Side-chain replacements in a minibinder against LptH

The surface of Pseudomonas aeruginosa LptH covered by this helical minibinder consisted mostly of β-strands, where valines, threonines and other uncharged residues lay among acidic and basic side chains. LptH belongs to the system that exports lipopolysaccharide to the outer membrane.

Target sequence: LPSDREQPIRVQADSAELDDKQGVAVYRGDVVVTQGSTKLTGNTVTLKQDKNGDIEVVTSVGKPAYYEQKPAPDKDVTKAYGLTIQYFVTQNRVVLIDQAKVIQEGNTFEGEKIVYDTQRQIVNAGRATGSQVTSPRPRIDMVIQPKKKAQ

Starting binder sequence: SEEEEIFERLTRRLEEEEDLEIRIFIIESIVVFLMVGILKGKEYIKSIEDMIDDAKDIAKDTDDEEVKEDAEEAIDDLKELLKEYKKNQ

Computed backbone of the complex, before any changes:
Amino acid sequence: LPSDREQPIRVQADSAELDDKQGVAVYRGDVVVTQGSTKLTGNTVTLKQDKNGDIEVVTSVGKPAYYEQKPAPDKDVTKAYGLTIQYFVTQNRVVLIDQAKVIQEGNTFEGEKIVYDTQRQIVNAGRATGSQVTSPRPRIDMVIQPKKKAQ
Amino acid sequence: SEEEEIFERLTRRLEEEEDLEIRIFIIESIVVFLMVGILKGKEYIKSIEDMIDDAKDIAKDTDDEEVKEDAEEAIDDLKELLKEYKKNQ
Repeated sequence: LPSDREQPIRVQADSAELDDKQGVAVYRGDVVVTQGSTKLTGNTVTLKQDKNGDIEVVTSVGKPAYYEQKPAPDKDVTKAYGLTIQYFVTQNRVVLIDQAKVIQEGNTFEGEKIVYDTQRQIVNAGRATGSQVTSPRPRIDMVIQPKKKAQ
Repeated sequence: SEEEEIFERLTRRLEEEEDLEIRIFIIESIVVFLMVGILKGKEYIKSIEDMIDDAKDIAKDTDDEEVKEDAEEAIDDLKELLKEYKKNQ
């Protein structure tokens, strides 16, 4: 939701270690981070703040780590999974690494790496860089649900 | 520890990954784990130095301006991290 950034950040964990000088915190043990409709879970979660105290990046590692966000009042919650999830808060970007999966409006995207733009609600899975494909590598798998909605 | 296993997995994935954008994202993940001090010891200094070299190569090799900017930011983060690790020795 657009108002999520205005909401307080709540963290639930078994333990926490904070370093105010570096603006970082580590949370361990069935960690749940929430801010409005945004929820991030994992076994270990780290938060890094910028000099203004705003959350710059949240990194979650789990079996799997999990992220969810409601993009708009009339849309379903977007759900994301991966062994490692990095939420670059100021960049509106979520990166899912290893066993990545995104469920958005009934569509499923799977791959080794998925990038989700939280502002534009765009899933970018798989990106060729540089030259042509030269070796076998894991492929993106998508399941798109037919929509039966009429006006 | 679980964090050491995560570091080893990310490092191994970094060695295997050919996509320069994904390599930078993996480096940033490792930076956060090292920055908060959950992984301690002199043995991480070489990994930090290797990642600096990797990010410099990515910045030179990429034709994507966004990836280049991300790589340069990662280099700055890694240099600050290296300074903190050497200072605590």

Every complex described here was modeled, and every binding outcome was predicted from those models rather than measured. Each round altered the working design, the best binder so far, and was judged against it. The starting binder had no reliable placement on LptH, so its contacts could not be assigned.

Round 1 made the replacement F25->D, exchanging an aromatic ring in the binder's second helix for a short acidic side chain. The variant was predicted to bind more weakly and was dropped. Its position on the target was also uncertain, so no contact explained the loss.

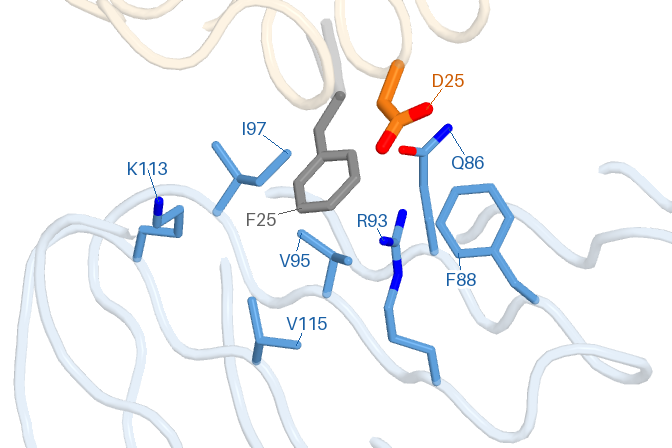
Binder F25->D with target Q86, F88, R93 and V95, showing the old side chain in gray, the new one in orange and target residues in blue. Each close-up shows one of several predicted models, with close polar atoms joined by dashes; a bond that most other predictions lack is treated as absent in the text.

In round 2, E21->K reversed a charge earlier in the same helix. The calculation disfavored it. Lysine might have suited the nearby charges less well than glutamate, but without a settled complex this remained conjecture.

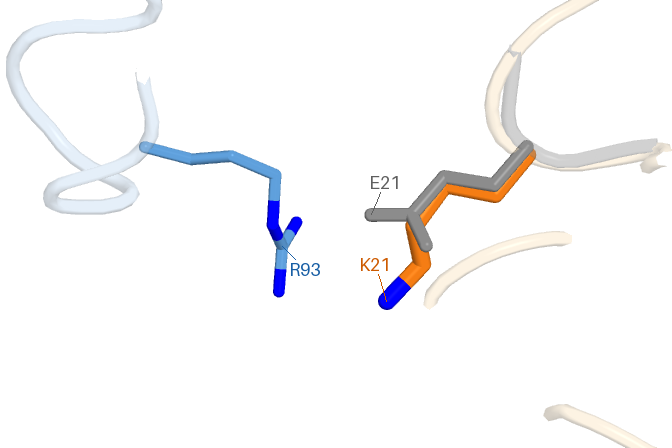
Binder E21->K and target R93, with the old binder laid onto the new pose.

Round 3 paired R13->K, which kept a positive charge in the first helix, with E28->Q, which removed a negative one from the second. Predicted binding stayed about the same, and the pair was not kept. The binder still lacked a clear placement, and the two effects could not be separated.

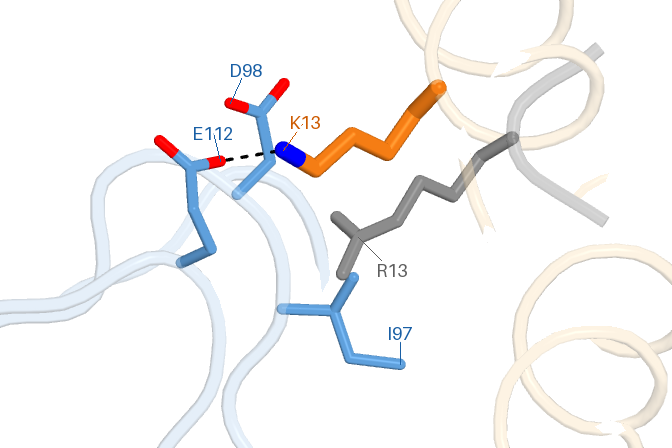
Binder R13->K with target I97, D98 and E112.

Round 4 lengthened a hydrophobic side chain in the second helix through V32->L. The result was neither a better nor a poorer predicted binder. The extra carbon brought no defined interface, and valine stayed.

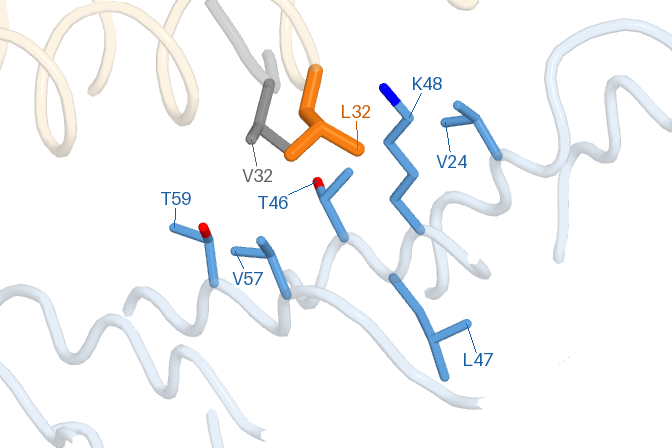
Binder V32->L with target V24, T46 and K48.

Round 5 combined R9->H in the first helix with E18->L in the following loop. Together they were predicted to diminish binding, and both were discarded. Two charged side chains had been lost, but the uncertain model could not show which mattered.

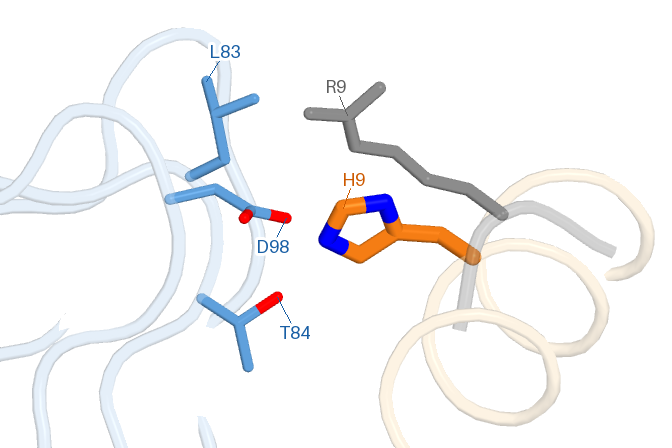
Binder R9->H with target L83, T84 and D98.

In round 6, D64->Q put a neutral amide in place of an acid in a binder loop. The calculation showed no real preference. The binding mode remained unresolved, and aspartate was retained.

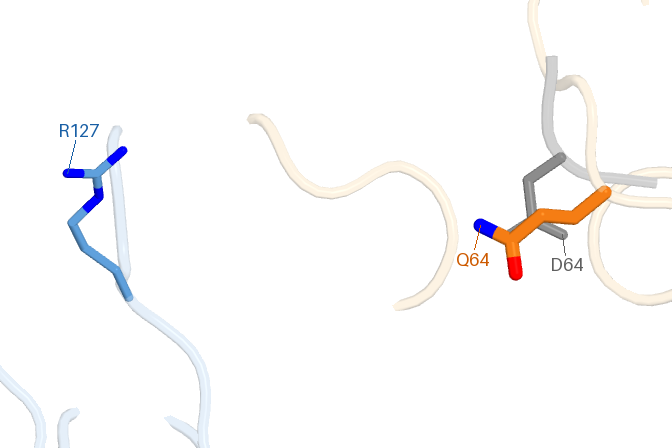
Binder D64->Q with target R127.

Round 7 shortened a residue in the loop after the second helix by one carbon, I38->V. This gave a poorer predicted binder, which was set aside. No dependable contacts were available to explain why.

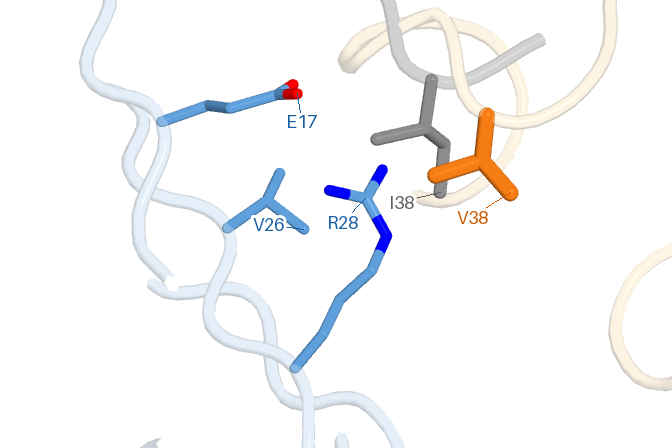
Binder I38->V with target E17, V26 and R28.

Round 8 changed neighbors in the second helix, E28->T and S29->N, leaving both polar and uncharged. Predicted binding was essentially unchanged, and neither was adopted. Losing the acid at binder position 28 was evidently not enough, in this combination, to settle the complex.

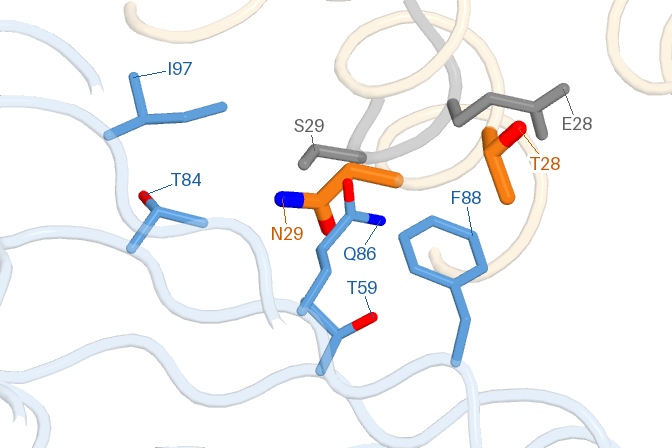
Binder E28->T and S29->N with target T59, T84, Q86 and F88.

Round 9 introduced E2->L, a hydrophobic residue for an acidic one near the binder's amino terminus. It was probably disfavored by the calculation, and glutamate stayed. The model offered no trustworthy structural reason.

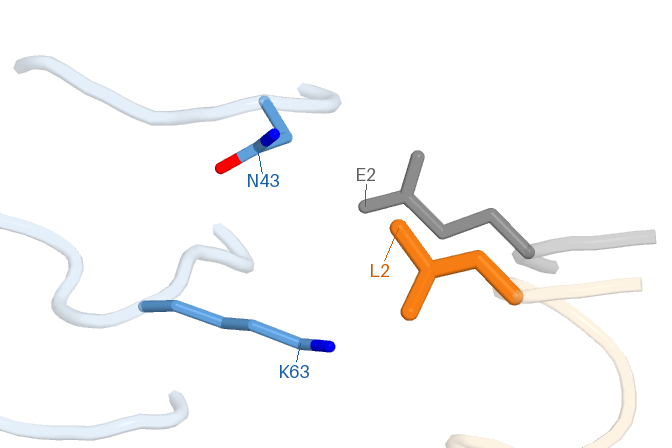
Binder E2->L with target N43 and K63.

Round 10 placed aromatic rings in the first and second helices with R13->F and I22->Y. The variant was predicted to bind about as well as the working design and was not kept. Large rings can fill gaps at an interface, but no convincing arrangement emerged with these.

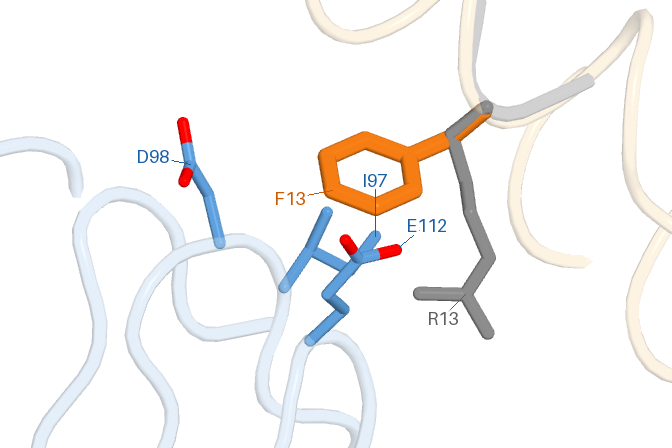
Binder R13->F and target I97, D98 and E112, with the old binder laid onto the new pose.

Round 11 applied E28->Q alone to the working design, still the starting sequence, in which the glutamate had no assignable partner. The variant was predicted to bind more tightly and became the working design. The binder now took up a credible position, with its Q28 just grazing target F88. So light a contact hardly explained the gain, and removal of a negative charge near target E56 may have mattered more. If so, the other changes in rounds 3 and 8, where that charge was also lost, presumably offset the benefit.

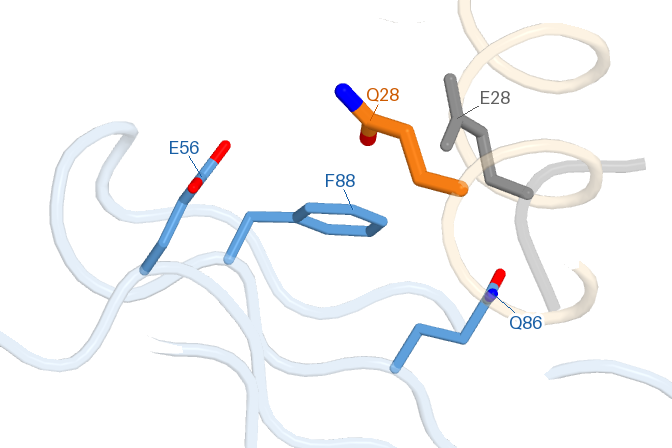
Binder E28->Q with target E56, Q86 and F88.

Round 12 tested I38->L, where the binder's isoleucine rested against target V26. Predicted binding barely moved, and isoleucine remained. Leucine lay against target E17 as well as V26. Elsewhere, binder E3 met target R28 and binder R9 hydrogen-bonded to target T84, but binder E16 approached the like-charged target E112 and binder F25 lost touch with target R93. These gains and costs may have canceled.

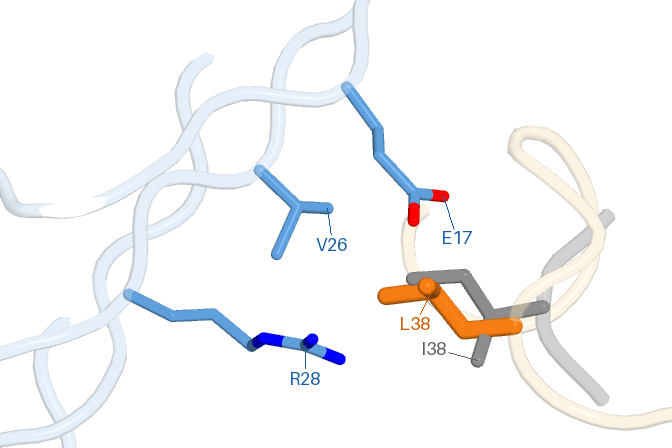
Binder I38->L with target E17, V26 and R28.

Round 13 made S29->A and V31->I in the second helix. The serine had hydrogen-bonded to target Q86, whereas the valine had no persistent target partner. The pair was predicted to boost binding slightly, and both were carried forward. Binder A29 only brushed target T59, and I31 likewise found no lasting partner, so the contacts did not explain the gain. Alanine and isoleucine suit helices better than serine and valine, respectively, and either might have steadied this one.

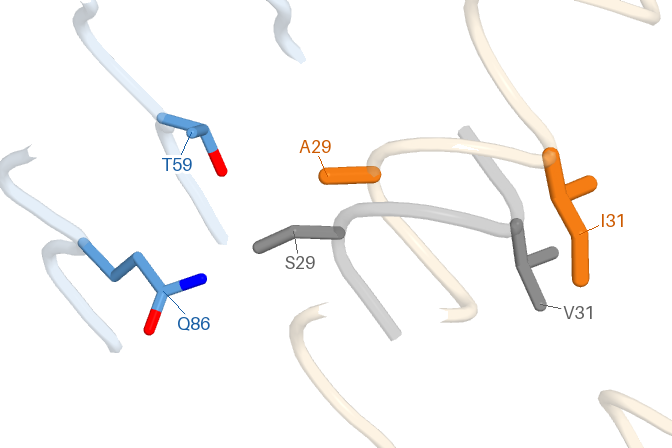
Binder S29->A and V31->I with target T59 and Q86.

Round 14 combined F25->D with I38->K. The binder's phenylalanine had lain against target V57 and F88, and its isoleucine against target E17, V26 and R28. The variant was a far better predicted binder and became the working design. Binder D25 kept contact with target F88, formed a salt bridge with target R93 and made a backbone hydrogen bond to target Q86. Binder K38 leaned on target R28 despite their shared positive charge. In addition, binder R9 gained a hydrogen bond to target T84, while binder E21 and I26 settled against target R93 and I97, respectively.

Pairing aspartate with arginine was a plausible source of the gain, but neither replacement was tested alone in this background, so neither could take the credit. F25->D by itself had been disfavored in round 1. Any benefit from it therefore seemed to depend on K38 or on the replacements adopted in between, perhaps because a salt bridge pays only once the helix is suitably placed.

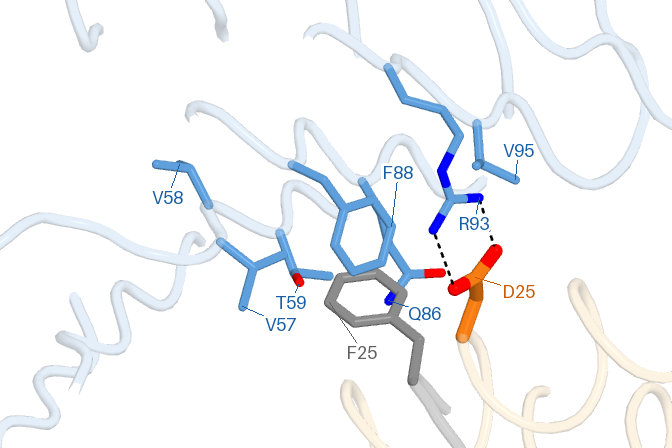
Binder F25->D with target V57, Q86, F88 and R93.

Round 15 made M35->Q in the second helix, where methionine had touched target Q22 and V24. The calculation rated the two designs about equally, and methionine was kept. Glutamine stayed against target Q22 and hydrogen-bonded to it, but left V24. Binder R13 gained a salt bridge with target E112, binder E18 a contact with target S131 and binder Q28 a hydrogen bond to target E56, while the bond from binder R9 to target T84 disappeared. The new, mostly polar interactions apparently only made up for those lost.

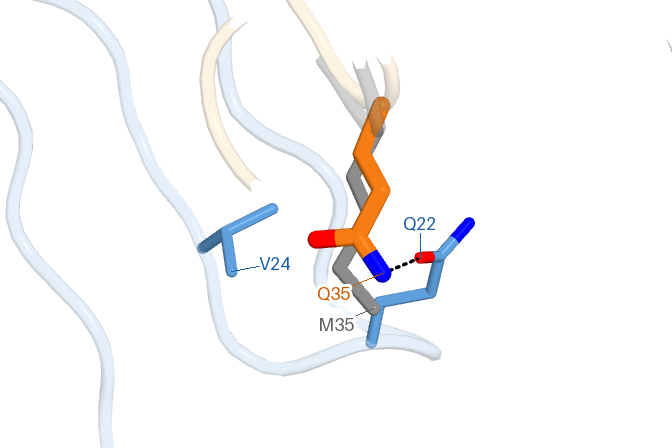
Binder M35->Q with target Q22 and V24.

The best design overall came from round 14 and carried F25->D, E28->Q, S29->A, V31->I and I38->K. It was predicted to bind far more tightly than the starting binder, and its interface was modeled with moderate confidence.

Final binder sequence: SEEEEIFERLTRRLEEEEDLEIRIDIIQAIIVFLMVGKLKGKEYIKSIEDMIDDAKDIAKDTDDEEVKEDAEEAIDDLKELLKEYKKNQ

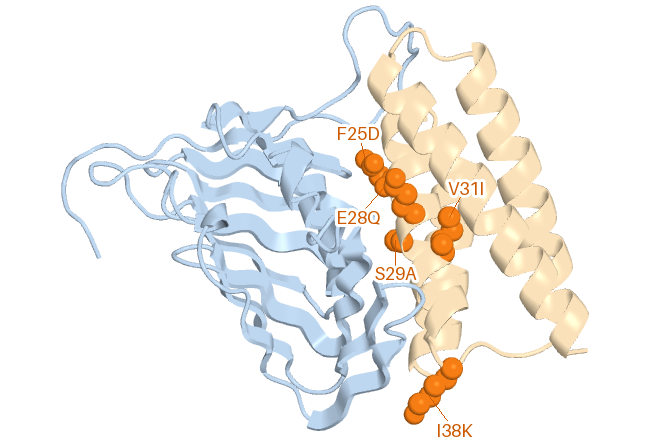
The whole final complex, with LptH in pale blue, the binder in pale orange and the side chains that differ from the start as orange spheres.

Taken together, the predictions favored a second helix that laid hydrophobic side chains across the target's strands. Binder I22 and I26 covered target V95 and I97, while binder V32, F33, M35 and V36 covered the patch around target V24, V26, T44 and T46. Complementary charges surrounded these contacts. Binder E21 and D25 paired with target R93, binder E17 and D19 with target K113, binder E73 and D77 with target K48, and binder E3 with target R28. Binder R13 paired with target D98, and binder R9 hydrogen-bonded to target T84 and the backbone of target L83. Many of these positions were never varied, so their roles rested on the model alone.

The calculation preferred a neutral amide at binder position 28 and, slightly, alanine at 29 together with isoleucine at 31. In that setting it strongly favored aspartate at 25 together with lysine at 38. Leucine at 32 or 38 and glutamine at 35 offered no predicted advantage. The changes to avoid, at least in the starting background, were lysine at 21, valine at 38, histidine at 9 combined with leucine at 18, probably leucine at 2, and aspartate at 25 on its own.